How does a protein get a grip on a surface where grease and charge lie side by side? That was the problem posed by this site on a chorismate mutase from the Terrabacteria group. Its largely helical face mixed glutamates, lysines and amides, which are comfortable in water, with hydrophobic side chains, which tend to seek cover.

Our binder was a nanobody, and we will follow a ranked series of its mutants, each made from and compared with the best design so far, the incumbent. All structures and binding outcomes here were predicted by computer, and none was measured at the bench.

The target: MVFAIRGATTVDTDSKEDIIQSTQELLNEIIEKNQIKKDDIVFILFTMTKDLKSTFPAYAARLMGFTDVPLICAQELDIEGALEKCIRVLVLIQKDSVFKPKHVYLKRARSLREDLN

The starting nanobody: EVQLVESGGGLVQPGGSLRLSCAASGFTRRIMAMGWFRQAPGQEREFVALIIIVFGNTDYSDSARGRFTISRDNAKNTVYLQMNSLKPEDTGVYFCAALRMTSGNPREGYDYWGQGTQVTVSS

The predicted pose of the binder on its target:
Amino acid sequence: MVFAIRGATTVDTDSKEDIIQSTQELLNEIIEKNQIKKDDIVFILFTMTKDLKSTFPAYAARLMGFTDVPLICAQELDIEGALEKCIRVLVLIQKDSVFKPKHVYLKRARSLREDLN
Amino acid sequence: EVQLVESGGGLVQPGGSLRLSCAASGFTRRIMAMGWFRQAPGQEREFVALIIIVFGNTDYSDSARGRFTISRDNAKNTVYLQMNSLKPEDTGVYFCAALRMTSGNPREGYDYWGQGTQVTVSS
């Protein structure tokens, strides 16, 4: 069975260090909350808003152990009024059993969480 | 802040074994790797072993590989170093360390350090 997990976070400044740290925090939370094994992962898609230019989120993922996982980065849609300095992620996994994805929204990206009351 | 507390050091005969423990507390969810380093008197601190928190990948120095095993207990936020076949040259103060961000070489740039635990290998 195939499942998708969404996540997002924000970065305070456009720097290599901040992008790496925020990406690694987001991925670690996604992996832990969903109990994902490396071999479950089909691919990971990252987007960044245009105001983040200092490094790739996929590079941050490789540094923390996603070395045999297909990773790709894209620029997020440039929509007026949208959340700034935002990193979004889509993790596609394959599992033998049914489970419910637990999406992760951190920092200012919590405003994107559709399950908040 | 992250606090690291080592335990398990002591005096052991050559060929013996010790298990070091490192309990992490505080803001631990931002820790991406944990490691063990050691320092003998008059020498620089050297890398021994590390574990990457996500997926549990490990790395060892040449002197530790095959004799030492690093492992992690997520439920207790504790990292262990099982040291087997100990030699007099393994004598030193062993430090637990935590890395907030894995950038470049994960053997370097550790942000948080414990106070250390003495390991003495002597007949």

Residues are numbered sequentially along each chain, not by an antibody scheme. In the starting model, the binder's CDR1 lay against target Q24, E25 and N28. CDR2 covered a hydrophobic patch around target I31, M64 and F66, while CDR3 reached target E17, I20, Q21, Q24 and L63.

## Mutant 1: F55L

F55L, in CDR2, ranked worse than the starting design. The phenylalanine had rested against target I31, K37, K38, G65 and F66. The mutant could not be placed reliably, so we can only infer that the smaller leucine covered this patch less well.

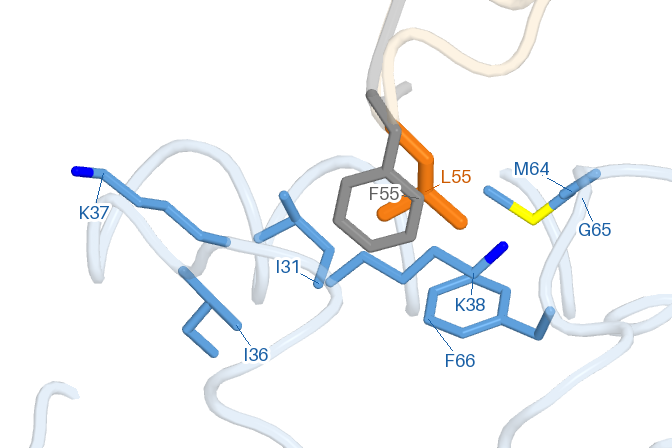
Binder F55L, with the old side chain gray, the new one orange and target residues, including I31, K38 and F66, blue. In every panel, a dashed line is a polar contact in that particular model; the discussion ignores those that don't recur across predictions.

## Mutant 2: R30Y

In CDR1, R30Y underperformed in silico. The arginine had formed a salt bridge with target E25, although it also sat near the like charge of target K107. No trustworthy pose emerged for tyrosine, but losing the bridge plausibly cost more than relieving the repulsion gained.

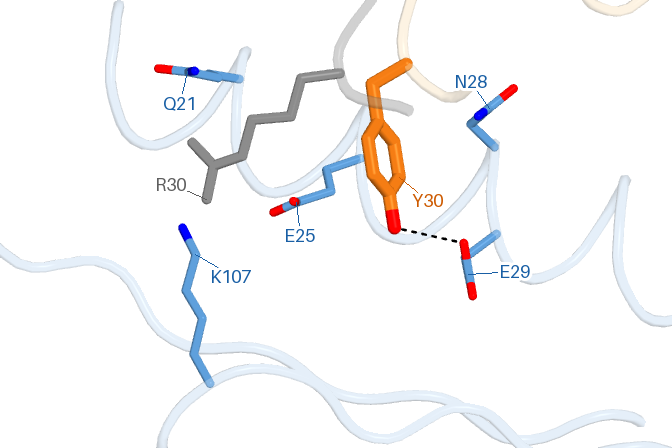
Binder R30Y with target E25, N28, E29 and K107.

## Mutant 3: I53T

I53T was predicted to weaken binding. This CDR2 isoleucine had only grazed target N28, and the mutant's position on the target was uncertain. The contacts did not explain the loss.

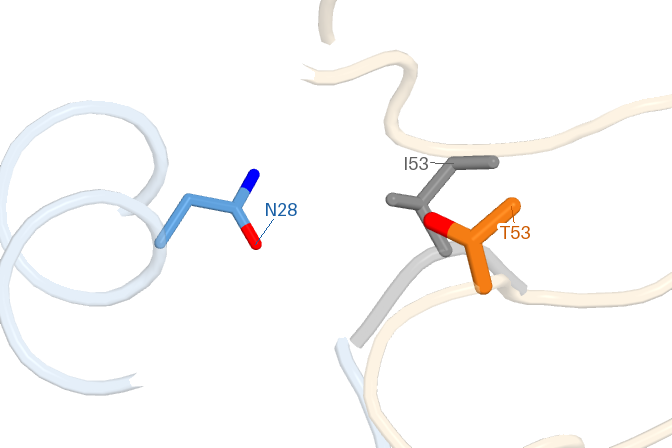
Binder I53T beside target N28.

## Mutant 4: M101L

Over in CDR3, M101L ranked below the incumbent. Methionine had lain along target E17, I20 and Q21, and leucine yielded no dependable model of the complex. Both are hydrophobic, but a flexible, unbranched chain may follow this helical surface better than a branched one.

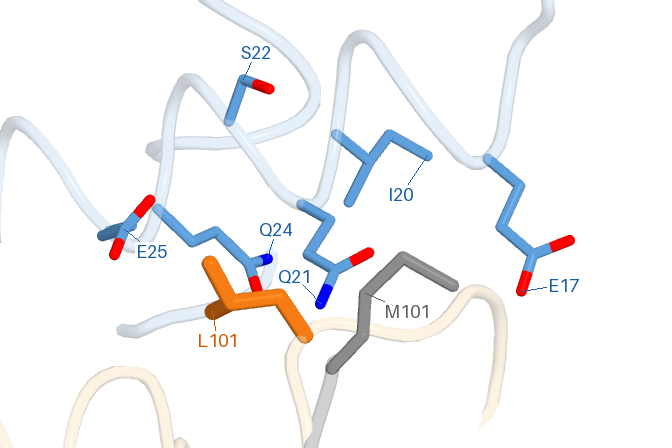
Binder M101L, laid onto the earlier design's pose, with target E17, I20 and Q21.

## Mutant 5: F55Y

F55Y, which added just a hydroxyl to the CDR2 ring, underperformed in silico. Phenylalanine's neighbours had included the hydrophobic target residues I31 and F66, while tyrosine's could not be assigned with confidence. Perhaps the hydroxyl lacked room there, or lacked a partner to replace the water it would shed.

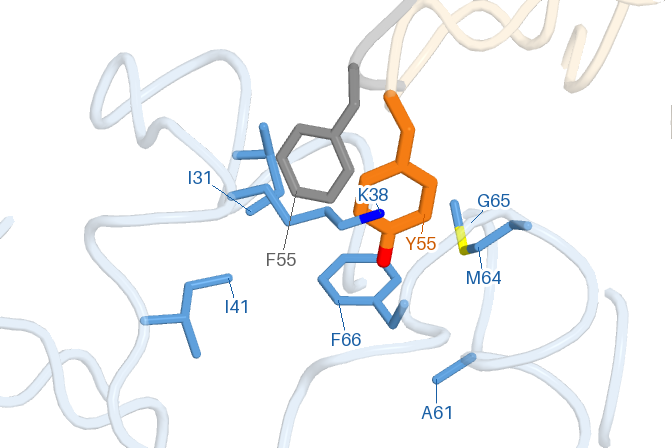
Binder F55Y, laid onto the earlier design's pose, with target I31, I41, M64 and F66.

## Mutant 6: R30G

Weaker binding was predicted for R30G. Glycine left no side chain to pair with target E25, and the modelled complex was unreliable. Since a large neutral residue and a tiny one had both fallen short, the arginine's charge seemed the likely common factor.

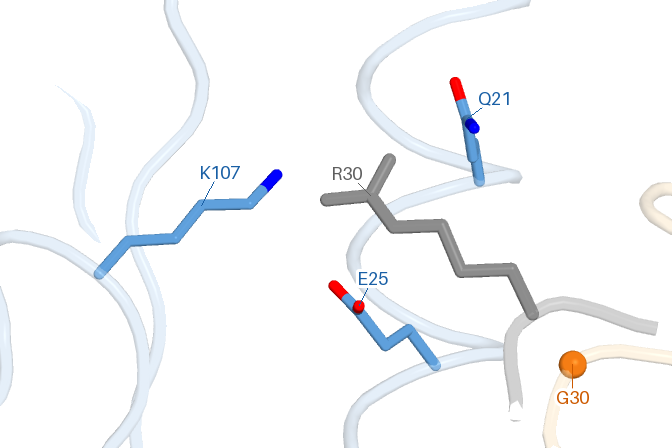
Binder R30G with target Q21, E25 and K107.

## Mutant 7: T102E

T102E, in CDR3, ranked worse. Threonine had hydrogen-bonded to target Q24 through both backbone and side chain, and also to the backbone of target L63. Glutamate gave no clear binding geometry, though a charge would presumably be costly beside hydrophobic target L63 and M64.

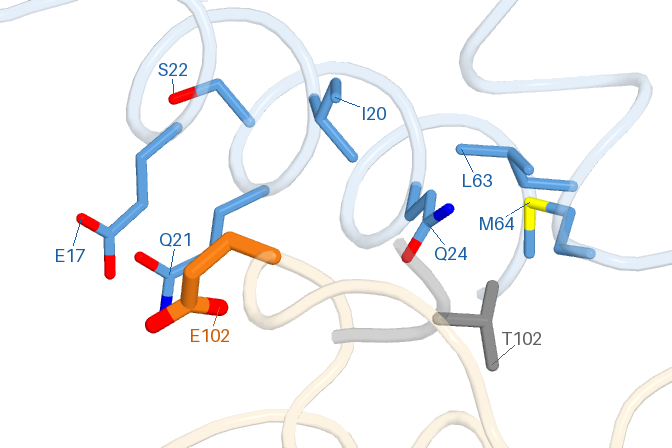
Binder T102E, laid onto the earlier design's pose, with target Q24, L63 and M64.

## Mutant 8: T102P

At the same position, T102P underperformed in silico, and its pose was too doubtful to interpret. Proline has neither a hydroxyl nor a backbone amide hydrogen, and it constrains the chain. It may therefore have disrupted the hydrogen bonding to target Q24 and L63.

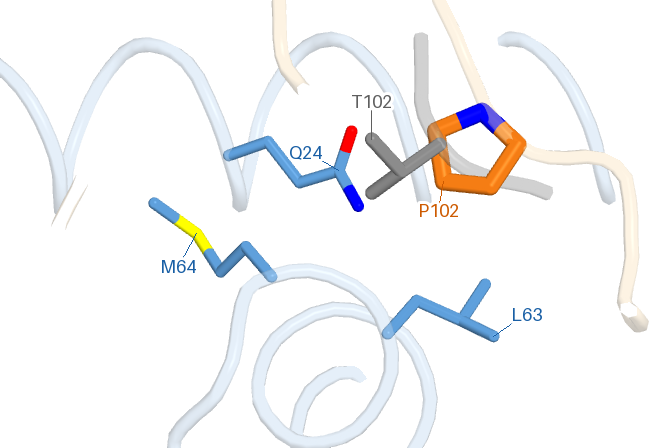
Binder T102P with target Q24, L63 and M64.

## Mutant 9: G104P

G104P ranked far better and became the incumbent. Where the CDR3 glycine had scarcely reached target L63, the proline ring packed against it. That hydrophobic contact probably helped, and proline may also have stiffened the loop in a suitable shape. Notice how differently the same amino acid fared just two positions apart.

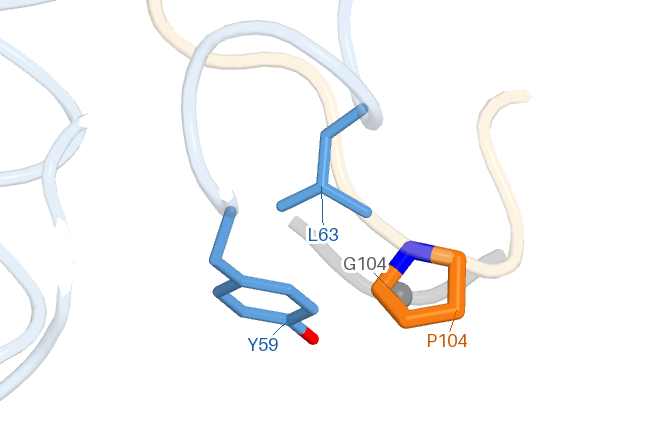
Binder G104P with target Y59 and L63.

## Mutant 10: T102Q

With P104 now in place, T102Q ranked far worse. In the incumbent, threonine's side chain hydrogen-bonded to target Q24 and the backbone of target L63 and M64. Glutamine kept only the backbone bond to Q24 and leaned on L63 and M64, perhaps leaving its polar amide unsatisfied. Elsewhere, binder F55 exchanged target G65 for K37, and binder R100 met target Q21.

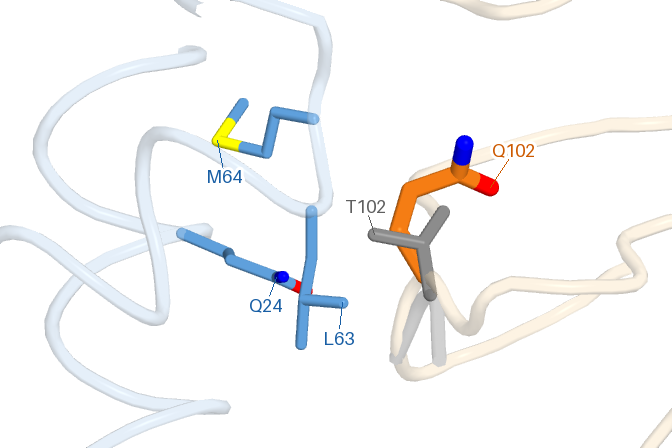
Binder T102Q with target Q24, L63 and M64.

## Mutant 11: I52R

Back in CDR2, I52R was predicted to weaken binding. Isoleucine's packing against target M64 gave way to a hydrogen bond from arginine to the backbone of target L63. Binder V54 and F55 picked up target N28 and K37, respectively, but these gains apparently did not pay for bringing a charge to a hydrophobic patch.

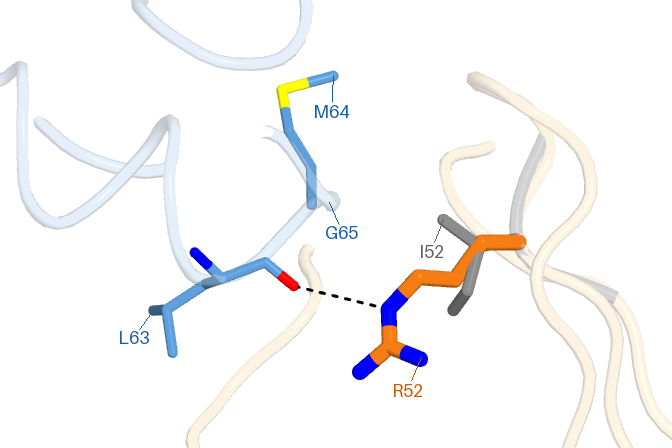
Binder I52R with target L63, M64 and G65.

## Mutant 12: R29S

R29S, in CDR1, ranked about level with the incumbent and was not kept. A salt bridge to target E25 disappeared, and serine made a backbone hydrogen bond to target N28. Either the bridge was worth little or the new bond made up for it.

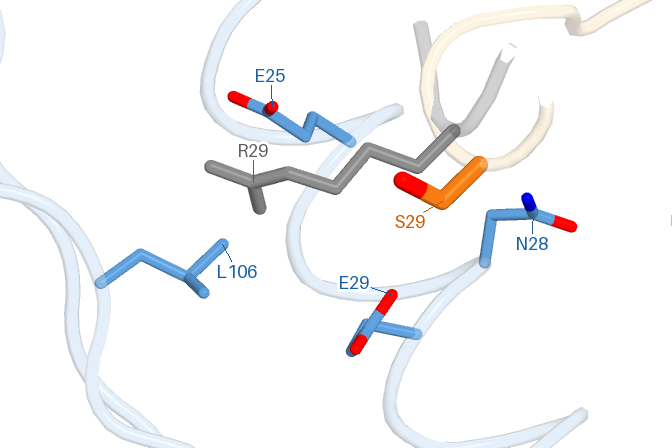
Binder R29S with target E25, N28, E29 and L106.

## Mutant 13: I31L

The binder's I31L made no appreciable difference in silico, so the incumbent stayed. Either side chain at this CDR1 position merely brushed target N28. Binder R29 gained a backbone hydrogen bond to target N28 and a salt bridge with target E29, without evident benefit.

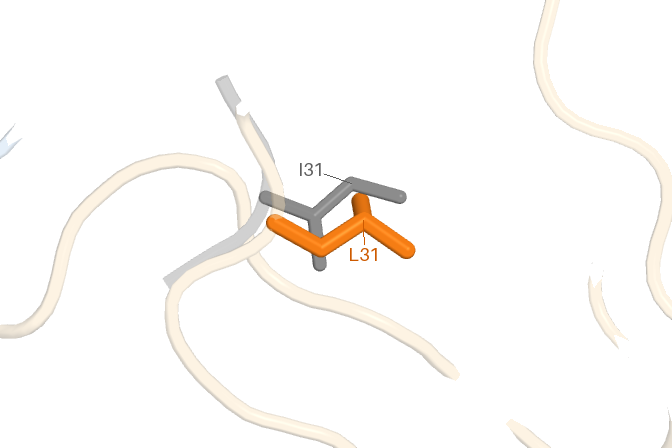
Binder I31L, with no target residue close enough to draw.

## Mutant 14: T102L

T102L outperformed the incumbent in silico and was carried forward alongside G104P. Leucine gave up threonine's side-chain hydrogen bonds, kept the backbone bond to target Q24, and settled against target L63 and M64. Meanwhile, binder framework residue R72 gained a salt bridge with target E32, binder I52 lost target M64, and binder F55 traded target G65 for K37.

Now recall glutamine, which had the same partners at this position and ranked far worse. The likely difference was polarity: giving up the hydrogen bonds seemed worthwhile when a hydrocarbon side chain met these hydrophobic neighbours, though the shifts elsewhere may have contributed.

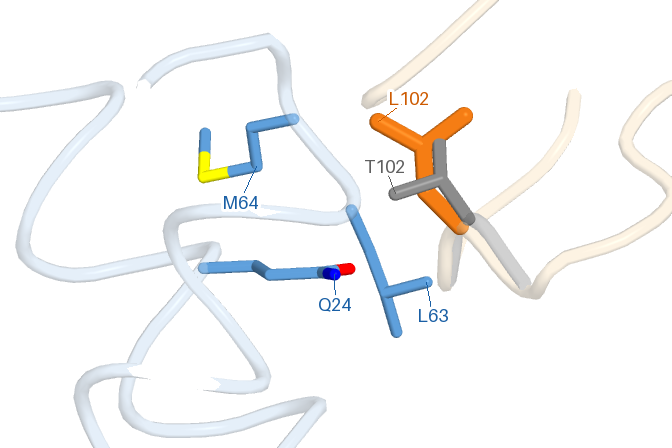
Binder T102L with target Q24, L63 and M64.

## Mutant 15: S103L

Next door in CDR3, S103L left the ranking essentially unchanged and was set aside. Serine had skimmed target L63, and leucine made only glancing contact with target I20 and L63. Extra hydrophobic bulk apparently offered little without close packing.

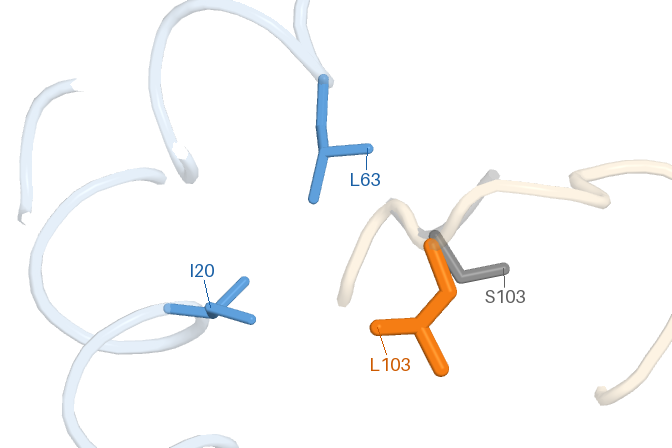
Binder S103L with target I20 and L63.

## Mutant 16: I53W

I53W roughly tied with the incumbent, which stayed in place. Despite its size, tryptophan remained at the fringe of target N28 and E32, just as isoleucine had, while binder R29 gained a salt bridge to target E25. Given threonine's earlier loss, this position may prefer hydrophobic residues for reasons the contacts did not reveal.

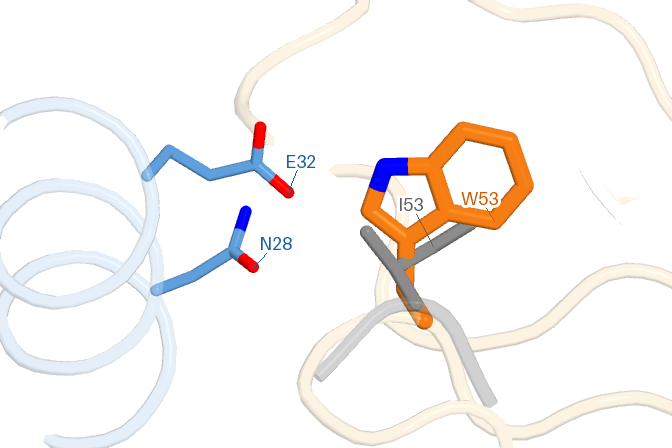
Binder I53W with target N28 and E32.

## Mutant 17: I31V

Predicted binding held about steady with the binder's I31V, which was not adopted. Valine, like isoleucine, hardly met target N28. Together with the leucine result, this suggested a peripheral position that tolerated small changes in aliphatic shape.

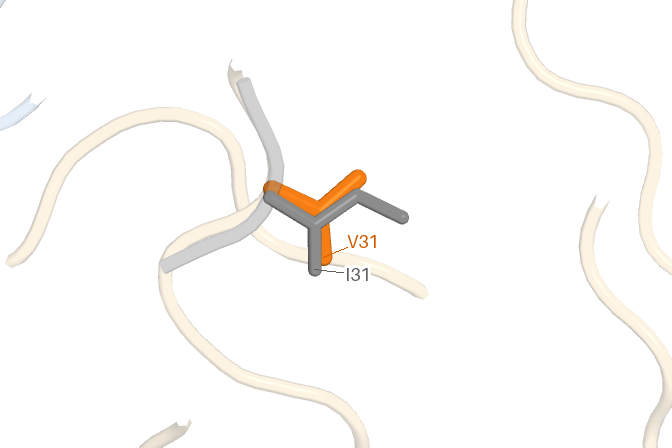
Binder I31V, with no target residue near enough to show.

## Mutant 18: F55M

F55M underperformed the incumbent in silico. Methionine retained target K38 and F66 and added G65, but lost target I31 and K37. After leucine and tyrosine, this supported the inference that the patch preferred a broad, flat and wholly nonpolar side chain.

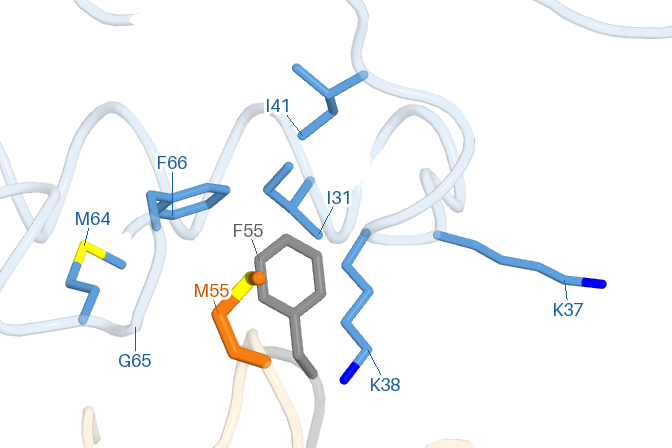
Binder F55M with target I31, K37, K38, G65 and F66.

## Mutant 19: R29E

The charge reversal R29E ranked about the same and was not retained. Binder R29 had packed against target E29 and formed a salt bridge with it, whereas the new glutamate made a backbone hydrogen bond to target N28. Serine had done likewise, so side-chain charge seemed to matter little here.

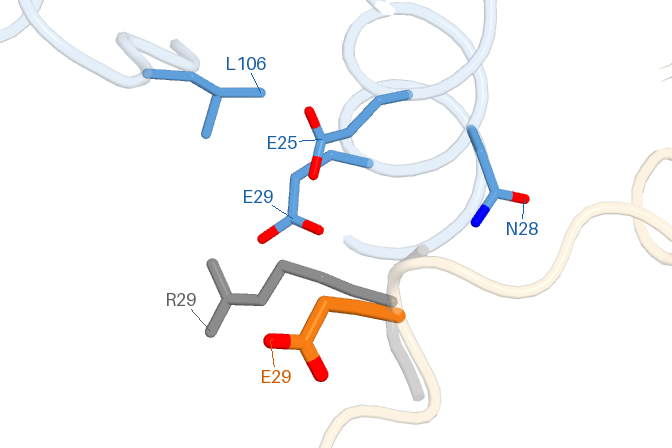
Binder R29E with target E25, N28, E29 and L106.

## What the predictions favored

The best design overall carried G104P and T102L. It ranked far better than the start, and its interface was predicted with moderate confidence.

Its sequence: EVQLVESGGGLVQPGGSLRLSCAASGFTRRIMAMGWFRQAPGQEREFVALIIIVFGNTDYSDSARGRFTISRDNAKNTVYLQMNSLKPEDTGVYFCAALRMLSPNPREGYDYWGQGTQVTVSS

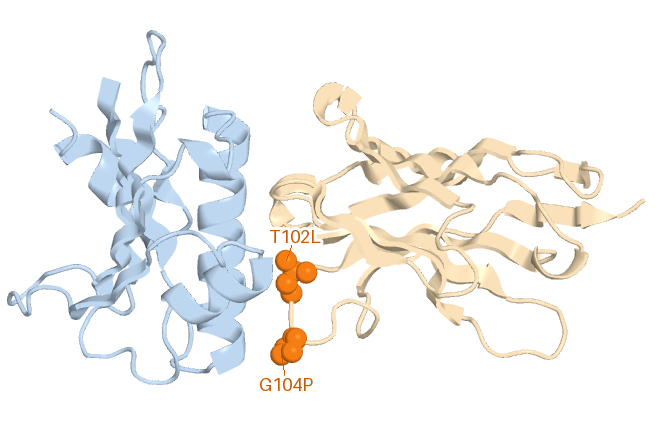
The final complex, with the target pale blue, the binder pale orange and the side chains changed by T102L and G104P as orange spheres.

So what did this target want? In the binder's CDR3, the predictions favored hydrophobic cover for target L63 and M64: proline at 104 against L63, and leucine at 102 against both, with its backbone still bonded to target Q24. Methionine was preferred to leucine at 101, along target E17, I20 and Q21.

In CDR2 they favored phenylalanine at 55, against target I31 and F66, and in CDR1 arginine at 30, opposite target E25. Binder M32, V54 and R72 also formed part of the modelled interface, although no mutation tested them. Binder positions 29, 31 and 103 tolerated the substitutions tried, and 53 accepted tryptophan.

The changes to avoid, by these predictions, were glutamate, glutamine or proline at binder position 102, arginine at 52, threonine at 53, loss of the positive charge at 30, and even close substitutes for phenylalanine at 55. Above all, the predictions favored nonpolar side chains shaped to fit the target's hydrophobic patch, with a well-placed salt bridge alongside.